# Mutating a nanobody against an Alicyclobacillus YraN family protein

The target, a YraN family protein from Alicyclobacillus: MSTRGGGSRAALGKLGETFACQYLQRSLGWSIYATNWRCKSGELDIVAVDGDWLVVVEVKTRSNQAYGTPLEAVHLQKVRRLRRTVAEFLSGAAPALRRALDVRFDVIGLYVRKGTVTHVEHIRHAVEAV

The starting nanobody, numbered sequentially along its chain: QVQLQESGGGLVQPGGSLRLSCAASGDISNILVLGWYRQSPGKQRELVATIASTGRTHHVYSVKGRFTISRENAKNAWYLQMNSLKPEDTGVYYCHAALSGGRHSWGQGTQVTVSS

Structure prediction before any mutation:
């Protein structure tokens, strides 16, 4: 029995995060440090390490958009919340990484049709790190 | 699943040098960042230096120019070369690894004493 709206946001979100982790590890060779990390300031979907970069990855899953639809730019208010959340992450959960790595934000857009990821759009440096 | 063993501590006069070593065993490929920390009497443990798996290093201001963190890939070993030692460098020095998956590993510590 398929869920009513089973390809809806919750199921798509979990599918997308699982796929994104596999993509980062298998296709790019990145190391996953944390997933779904939360604090009062917000949430980080994936925290990964790529060489000298600690990469905070936001995953967006799309099920009914045409190919080539641009990923949305990260909204300024979300950028401020994200930076605060990363600062809390580095001070609390990952202090060893704070001095060793530079921080950047990426967005991964996944296009899903009939439960299958058909296209991956990976925007690196989606938010300019200072 | 990473084990760290420090060595090389001891007693040294001000201005002297020591070289600390950190030997790693286990799932060494999981090490993302290795760091040296120190804890002086009555103080919290503080970062001294880090080295990323790429070889990129950072040193805190108080040791910059005097201490050098390095890695010898062939031996799975990391070093902290400490030159121009001062009494305020006295403390227990710890090797620390930040690992993939958010795990951490600490060594047992080695004593460094700088006394006139």
């Amino acid at each position: 029995m398929s869920t009513r709206g089973g390809g809806s946001r919750a199921a798509l979100g979990k599918l997308g995060e699982t796929f994104a982790c596999q993509y980062l590890q298998r296709s790019l060779g990145w190391s996953i440090y944390a997933t779904n990390w939360r604090c009062k300031s917000g949430e980080l979907d994936i925290v990964a390490v790529d060489g000298d970069w600690l990469v905070v990855v936001e995953v967006k899953t799309r099920s009914n958009q045409a190919y080539g639809t641009p990923l949305e730019a990260v909204h300024l208010q979300k950028v401020r919340r994200l930076r605060r959340t990363v600062a809390e992450f580095l001070s609390g959960a990952a202090p060893a990484l704070r001095r060793a790595l530079d921080v950047r934000f990426d967005v991964i857009g996944l296009y899903v049709r009939k439960g299958t990821v058909t296209h991956v759009e990976h925007i690196r440096h989606a938010v300019e790190a200072v | 699943q990473v084990q760290l063993q420090e060595s090389g501590g001891g007693l040294v006069q001000p201005g002297g040098s020591l070289r600390l070593s950190c030997a790693a065993s286990g799932d060494i490929s999981n090490i993302l960042v290795l760091g040296w920390y120190r804890q002086s009497p009555g103080k919290q443990r503080e970062l001294v230096a880090t080295i990323a798996s790429t070889g990129r290093t950072h040193h805190v201001y108080s040791v910059k120019g005097r201490f050098t963190i390095s890695r010898e890939n062939a031996k799975n070993a990391w070093y902290l070369q400490m030159n121009s030692l001062k009494p305020e460098d006295t403390g227990v020095y710890y090797c620390h690894a930040a690992l993939s998956g958010g795990r951490h590993s600490w060594g047992q510590g080695t004593q460094v004493t700088v006394s006139s």

All structures and binding effects described here are inferred by computation, not observed in experiments.

## Step 1

What does Arg56Ser/Gly102Phe do to the nanobody? It is predicted to be deleterious relative to the baseline, the best design so far, which here is the starting sequence. CDR2 loses a positive charge and CDR3 gains an aromatic ring. Neither design is placed reliably on the target, so no contact explains the result.

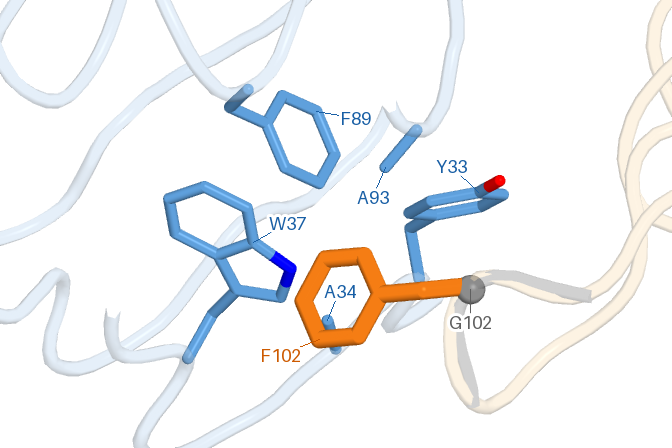
Gly102Phe near target Tyr33, Trp37 and Phe89, with the designs superimposed; close-ups show old side chains in gray, new ones in orange and target residues in blue. Each close-up shows one of several predicted models, with close polar atoms joined by dashes; a bond that most other predictions lack is treated as absent in the text.

## Step 2

How does Leu99Met/Gly101Leu/Gly102Lys fare in CDR3? The calculation disfavors it. Replacing both glycines adds bulk and should limit the loop's flexibility, but the binding geometry is uncertain and no single mutation can be blamed.

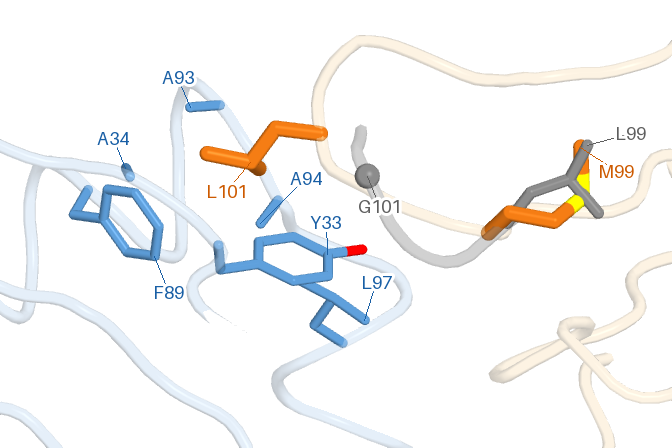
Gly101Leu and Leu99Met near target Tyr33, Phe89 and Leu97, with the designs superimposed.

## Step 3

What follows from Thr54Ile in CDR2? The predicted effect is deleterious. Isoleucine keeps threonine's branched shape but lacks its hydroxyl. A polar group may be useful here, though neither model is dependable enough to show a partner.

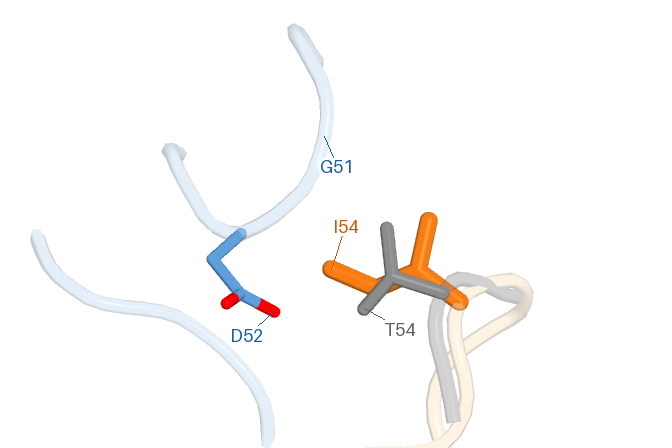
Thr54Ile beside target Gly51 and Asp52.

## Step 4

Does Ala52Glu/Gly102Arg change the picture? The pair is disfavored by the calculation. It puts a negative charge in CDR2 and a positive one in CDR3, with no trustworthy contacts to explain the decline.

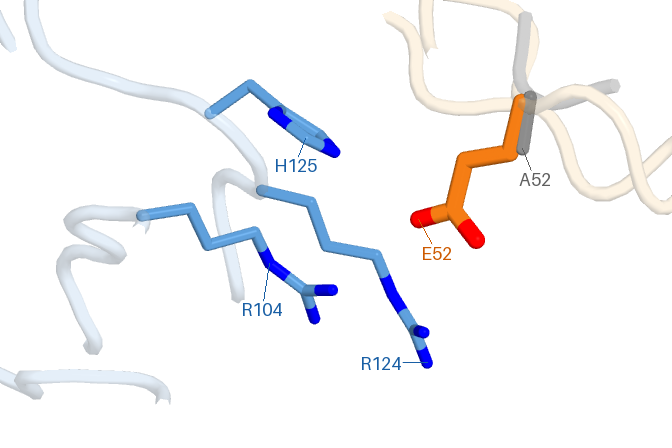
Ala52Glu near target Arg104, Arg124 and His125, with the designs superimposed.

## Step 5

How does Arg56Asn/His96Tyr/Leu99Tyr compare with the baseline? It is predicted to be deleterious. CDR3 gains tyrosines, while CDR2 gives up Arg56, as in step 1. That arginine may matter, but both variants carry other mutations and neither docks convincingly.

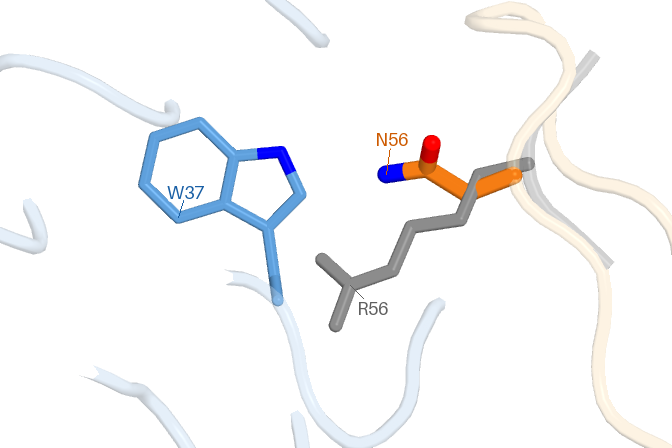
Arg56Asn near target Trp37, with the designs superimposed.

## Step 6

What does Gly101Ser do on its own? The calculation disfavors this CDR3 mutation. Serine adds a small polar side chain and restricts the backbone somewhat, but without a settled interface the cause stays open.

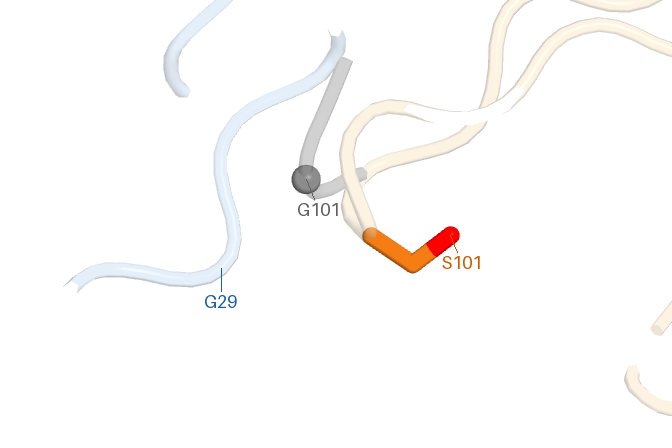
Gly101Ser near target Gly29, with the designs superimposed.

## Step 7

What comes of Ala52Arg/His58Val in CDR2? The predicted effect is deleterious. A long, charged side chain replaces a methyl group, and a short hydrophobic one replaces a polar ring. The models do not resolve what either touches.

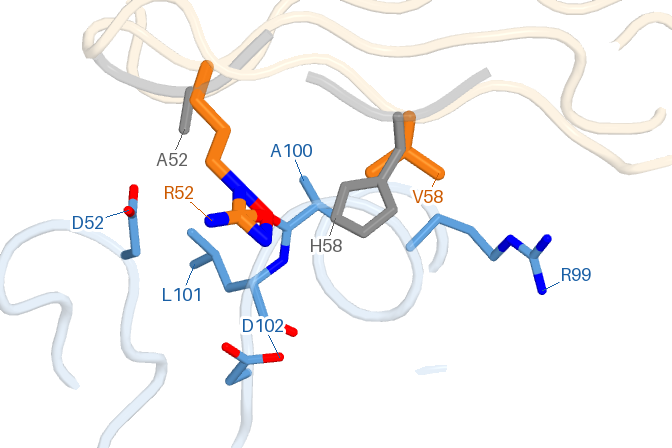
Ala52Arg and His58Val with target Asp52, Arg99 and Asp102.

## Step 8

How is Arg56Lys/Ala98Ser received? It is disfavored by the calculation. Lysine keeps the CDR2 charge but offers fewer hydrogen-bonding options than arginine, while serine makes a CDR3 position more polar. Either could be responsible, and the placement remains doubtful.

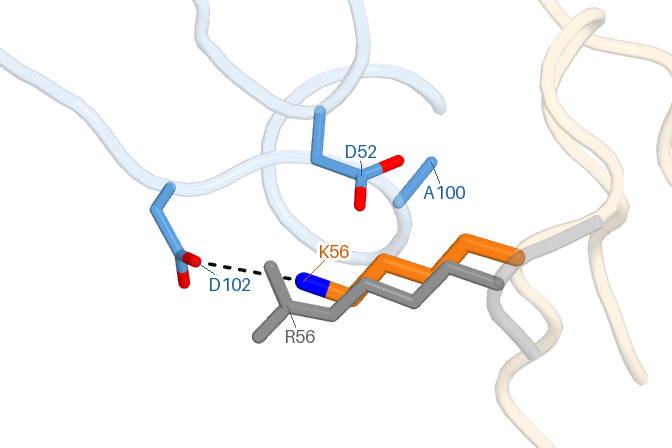
Arg56Lys with target Asp52, Ala100 and Asp102.

## Step 9

What happens with Leu32Trp in CDR1? It is predicted to be deleterious. Tryptophan is larger and more rigid than leucine, but the models are too uncertain to say whether it is crowded.

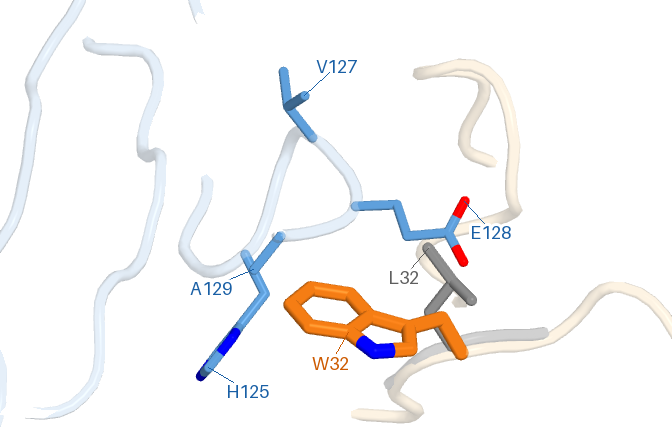
Leu32Trp near target His125, Val127 and Glu128, with the designs superimposed.

## Step 10

And Val33Ile, at the next CDR1 position? The calculation disfavors it. Isoleucine adds just one carbon to valine, so this position may be sensitive to size, although no reliable contacts confirm that.

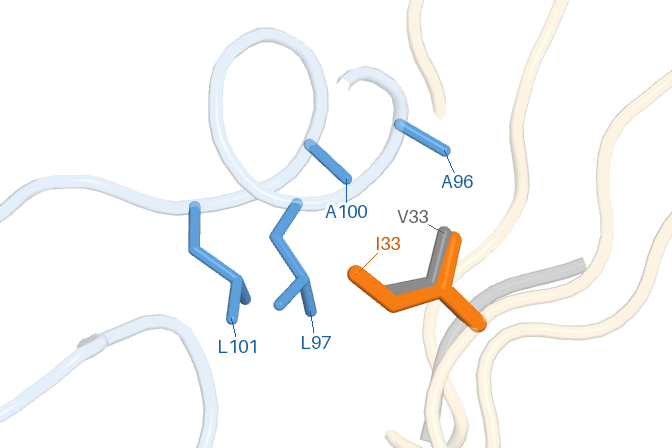
Val33Ile with target Ala96, Leu97, Ala100 and Leu101.

## Step 11

How does Val33Ile/Leu99Ala/Gly101Arg fare? It is predicted to be deleterious, so the starting sequence remains the baseline. Trimming one CDR3 side chain and adding a charged one does not offset the isoleucine, and the interface is still undefined.

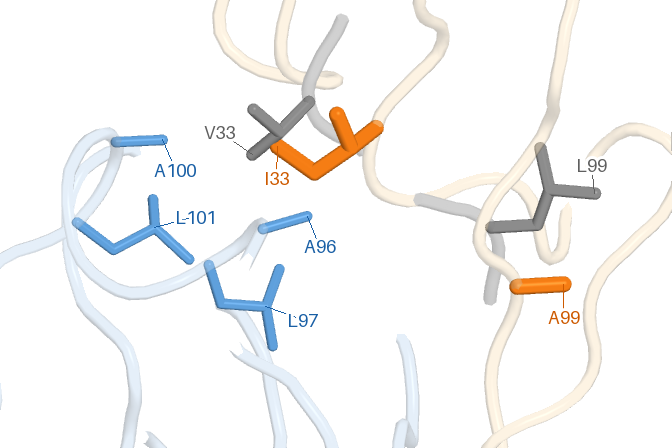
Val33Ile and Leu99Ala with target Ala96, Leu97, Ala100 and Leu101.

## Step 12

What does His58Arg/Gly102Ala do? It is predicted to be strongly beneficial and becomes the baseline.

The nanobody now has a well-defined position on the target. In CDR2, Arg58 rests against target Arg99, hydrogen-bonds to its backbone and forms a salt bridge with target Asp102. Arginine's length and charge plausibly suit it to reaching these partners.

In CDR3, Ala102 lies against Tyr33 on a target strand, and their backbones share a hydrogen bond. Alanine may steady the loop better than glycine. Since the mutations arrive together, neither can take sole credit.

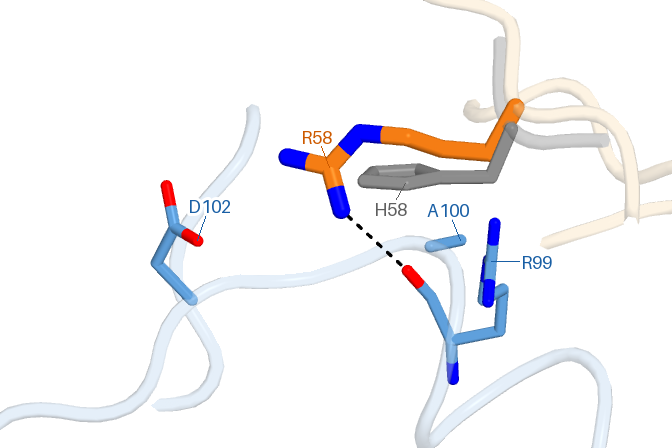
His58Arg with target Arg99, Ala100 and Asp102.

## Step 13

What is the effect of Ser100Pro in CDR3? The calculation favors it, and it is carried forward.

Serine only grazes target Ser31 and Ile32. Proline does the same and also brushes target Tyr33. Such faint contacts hardly explain the gain. One possibility is that proline's ring holds the loop in a shape suited to the neighboring target strand.

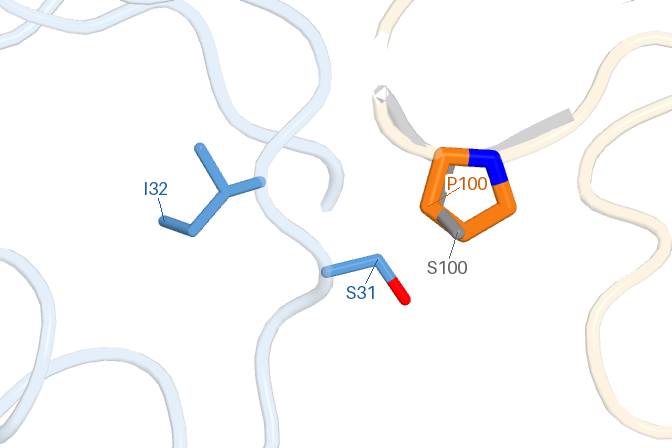
Ser100Pro beside target Ser31 and Ile32.

## Step 14

How does Ala98Val/Gly101Leu/Ala102Glu compare? It is predicted to be beneficial, and all three CDR3 mutations enter the baseline.

Where Ala98 only skims target Leu97, Val98 sits against both that residue and target Tyr33, a natural setting for a branched hydrophobic group. The binder's Leu101 keeps glycine's backbone hydrogen bonds to target Ile32 and Tyr33. Glu102 retains alanine's backbone bond and packing with Tyr33 and also reaches target Ala34, with no salt bridge evident.

Elsewhere, binder His104 gains a hydrogen bond to target Tyr33, while binder Leu32 loses its packing there and binder Val33 loses its packing with target Leu97. Closer CDR3 contact may outweigh these CDR1 losses, but no mutation's share is isolated.

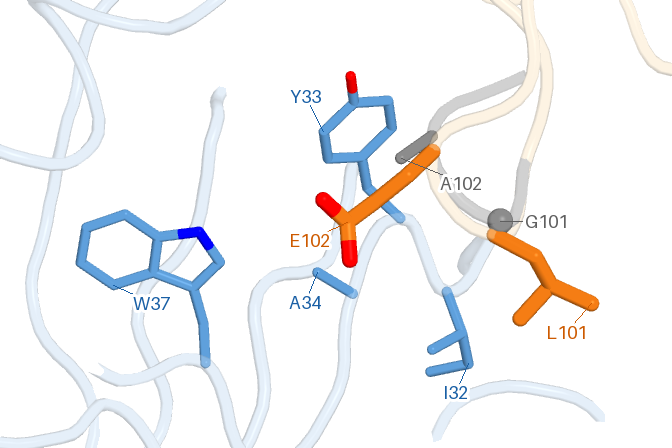
Ala102Glu and Gly101Leu with target Ile32, Tyr33, Ala34 and Trp37.

## Step 15

What comes of Arg56Leu/Arg58Gly in CDR2? It is predicted to be strongly deleterious, and the baseline stands.

In the baseline, Arg56 lies against target Asp52, forms salt bridges with it and target Asp102, and hydrogen-bonds to the backbone of target Ala100. Arg58 by now simply leans on target Arg99. Leucine cannot make those polar bonds, and glycine has no side chain to pack. The variant can no longer be placed reliably, which suggests that the arginines, singly or together, anchor CDR2.

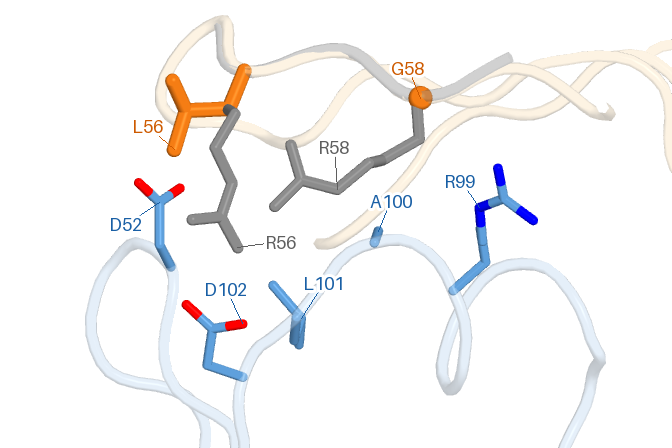
Arg56Leu and Arg58Gly with target Asp52, Arg99 and Asp102, with the designs superimposed.

## Step 16

What does Val33Trp/Val98Ala do? The calculation strongly disfavors it, and it is not kept.

In the baseline, the binder's Val33 nestles against target Ala96, Ala100 and Leu101, while its Val98 meets target Tyr33 and Leu97. The variant has no dependable binding geometry. Tryptophan may overfill the first site, in keeping with step 10, while alanine may underfill the second. Their effects cannot be separated.

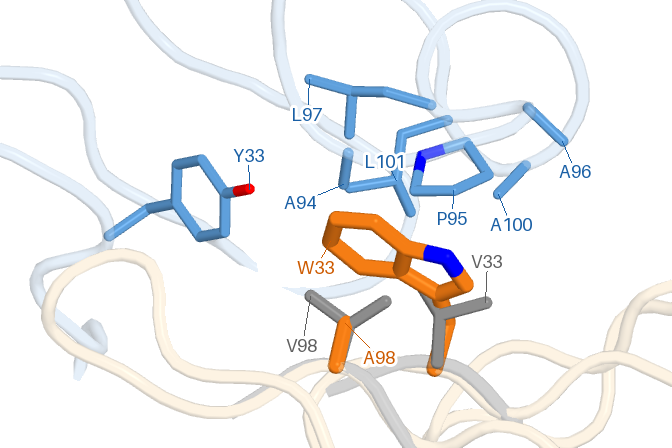
Val33Trp and Val98Ala with target Tyr33, Ala96, Leu97, Ala100 and Leu101.

## Step 17

What about Leu101Lys in CDR3? It is predicted to be neutral, so the baseline keeps leucine.

Both residues hydrogen-bond to target Ile32 and Tyr33 from backbone to backbone, which probably explains why a charged side chain can replace a hydrophobic one. The position may not accept everything, however, since serine is disfavored in the starting design.

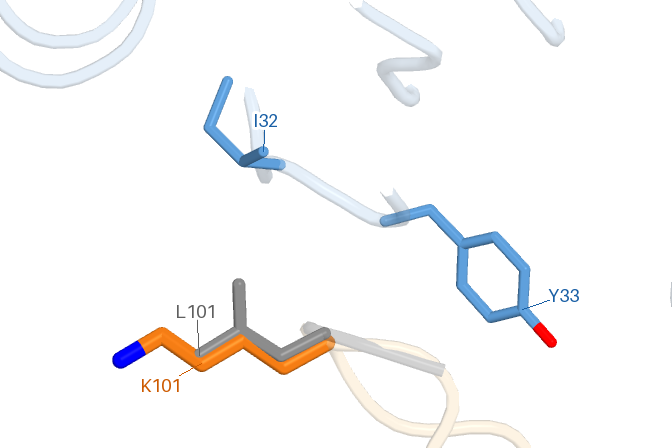
Leu101Lys beside target Ile32 and Tyr33.

## What the predictions favor

The best design comes from step 14, carries His58Arg/Ala98Val/Ser100Pro/Gly101Leu/Gly102Glu and is predicted to bind far better than the start.

Its sequence: QVQLQESGGGLVQPGGSLRLSCAASGDISNILVLGWYRQSPGKQRELVATIASTGRTRHVYSVKGRFTISRENAKNAWYLQMNSLKPEDTGVYYCHAVLPLERHSWGQGTQVTVSS

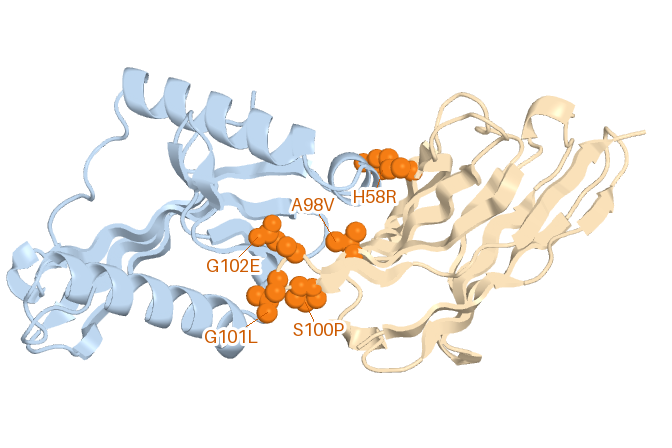
The final complex, with the target in pale blue, the binder in pale orange and side chains that differ from the start as orange spheres.

Against the target's helical stretch from Pro95 to Ala100, the predictions favor compact hydrophobic side chains, with valine at binder positions 33 and 98. Binder Tyr37 and Leu47 in the framework, along with Thr50, also cover this helix, though they are untested.

Near target Asp52 and Asp102, they favor positive charge and hydrogen-bond donors. Binder Arg56 supplies the salt bridges and Thr54 hydrogen-bonds to Asp52, while Arg58 packs alongside target Arg99.

Along the target strand at Ile32 and Tyr33, they favor a CDR3 that pairs through the backbone of positions 101 and 102, preceded by Pro100 and supported by His104. Leucine and lysine serve about equally at 101. Alanine and glutamate at 102 both appear in favored combinations.

The predictions argue against enlarging binder Leu32 or Val33, replacing Thr54 with isoleucine, or removing both CDR2 arginines. The last warning is the firmest, because the single mutations behind the others are compared before the interface is well defined.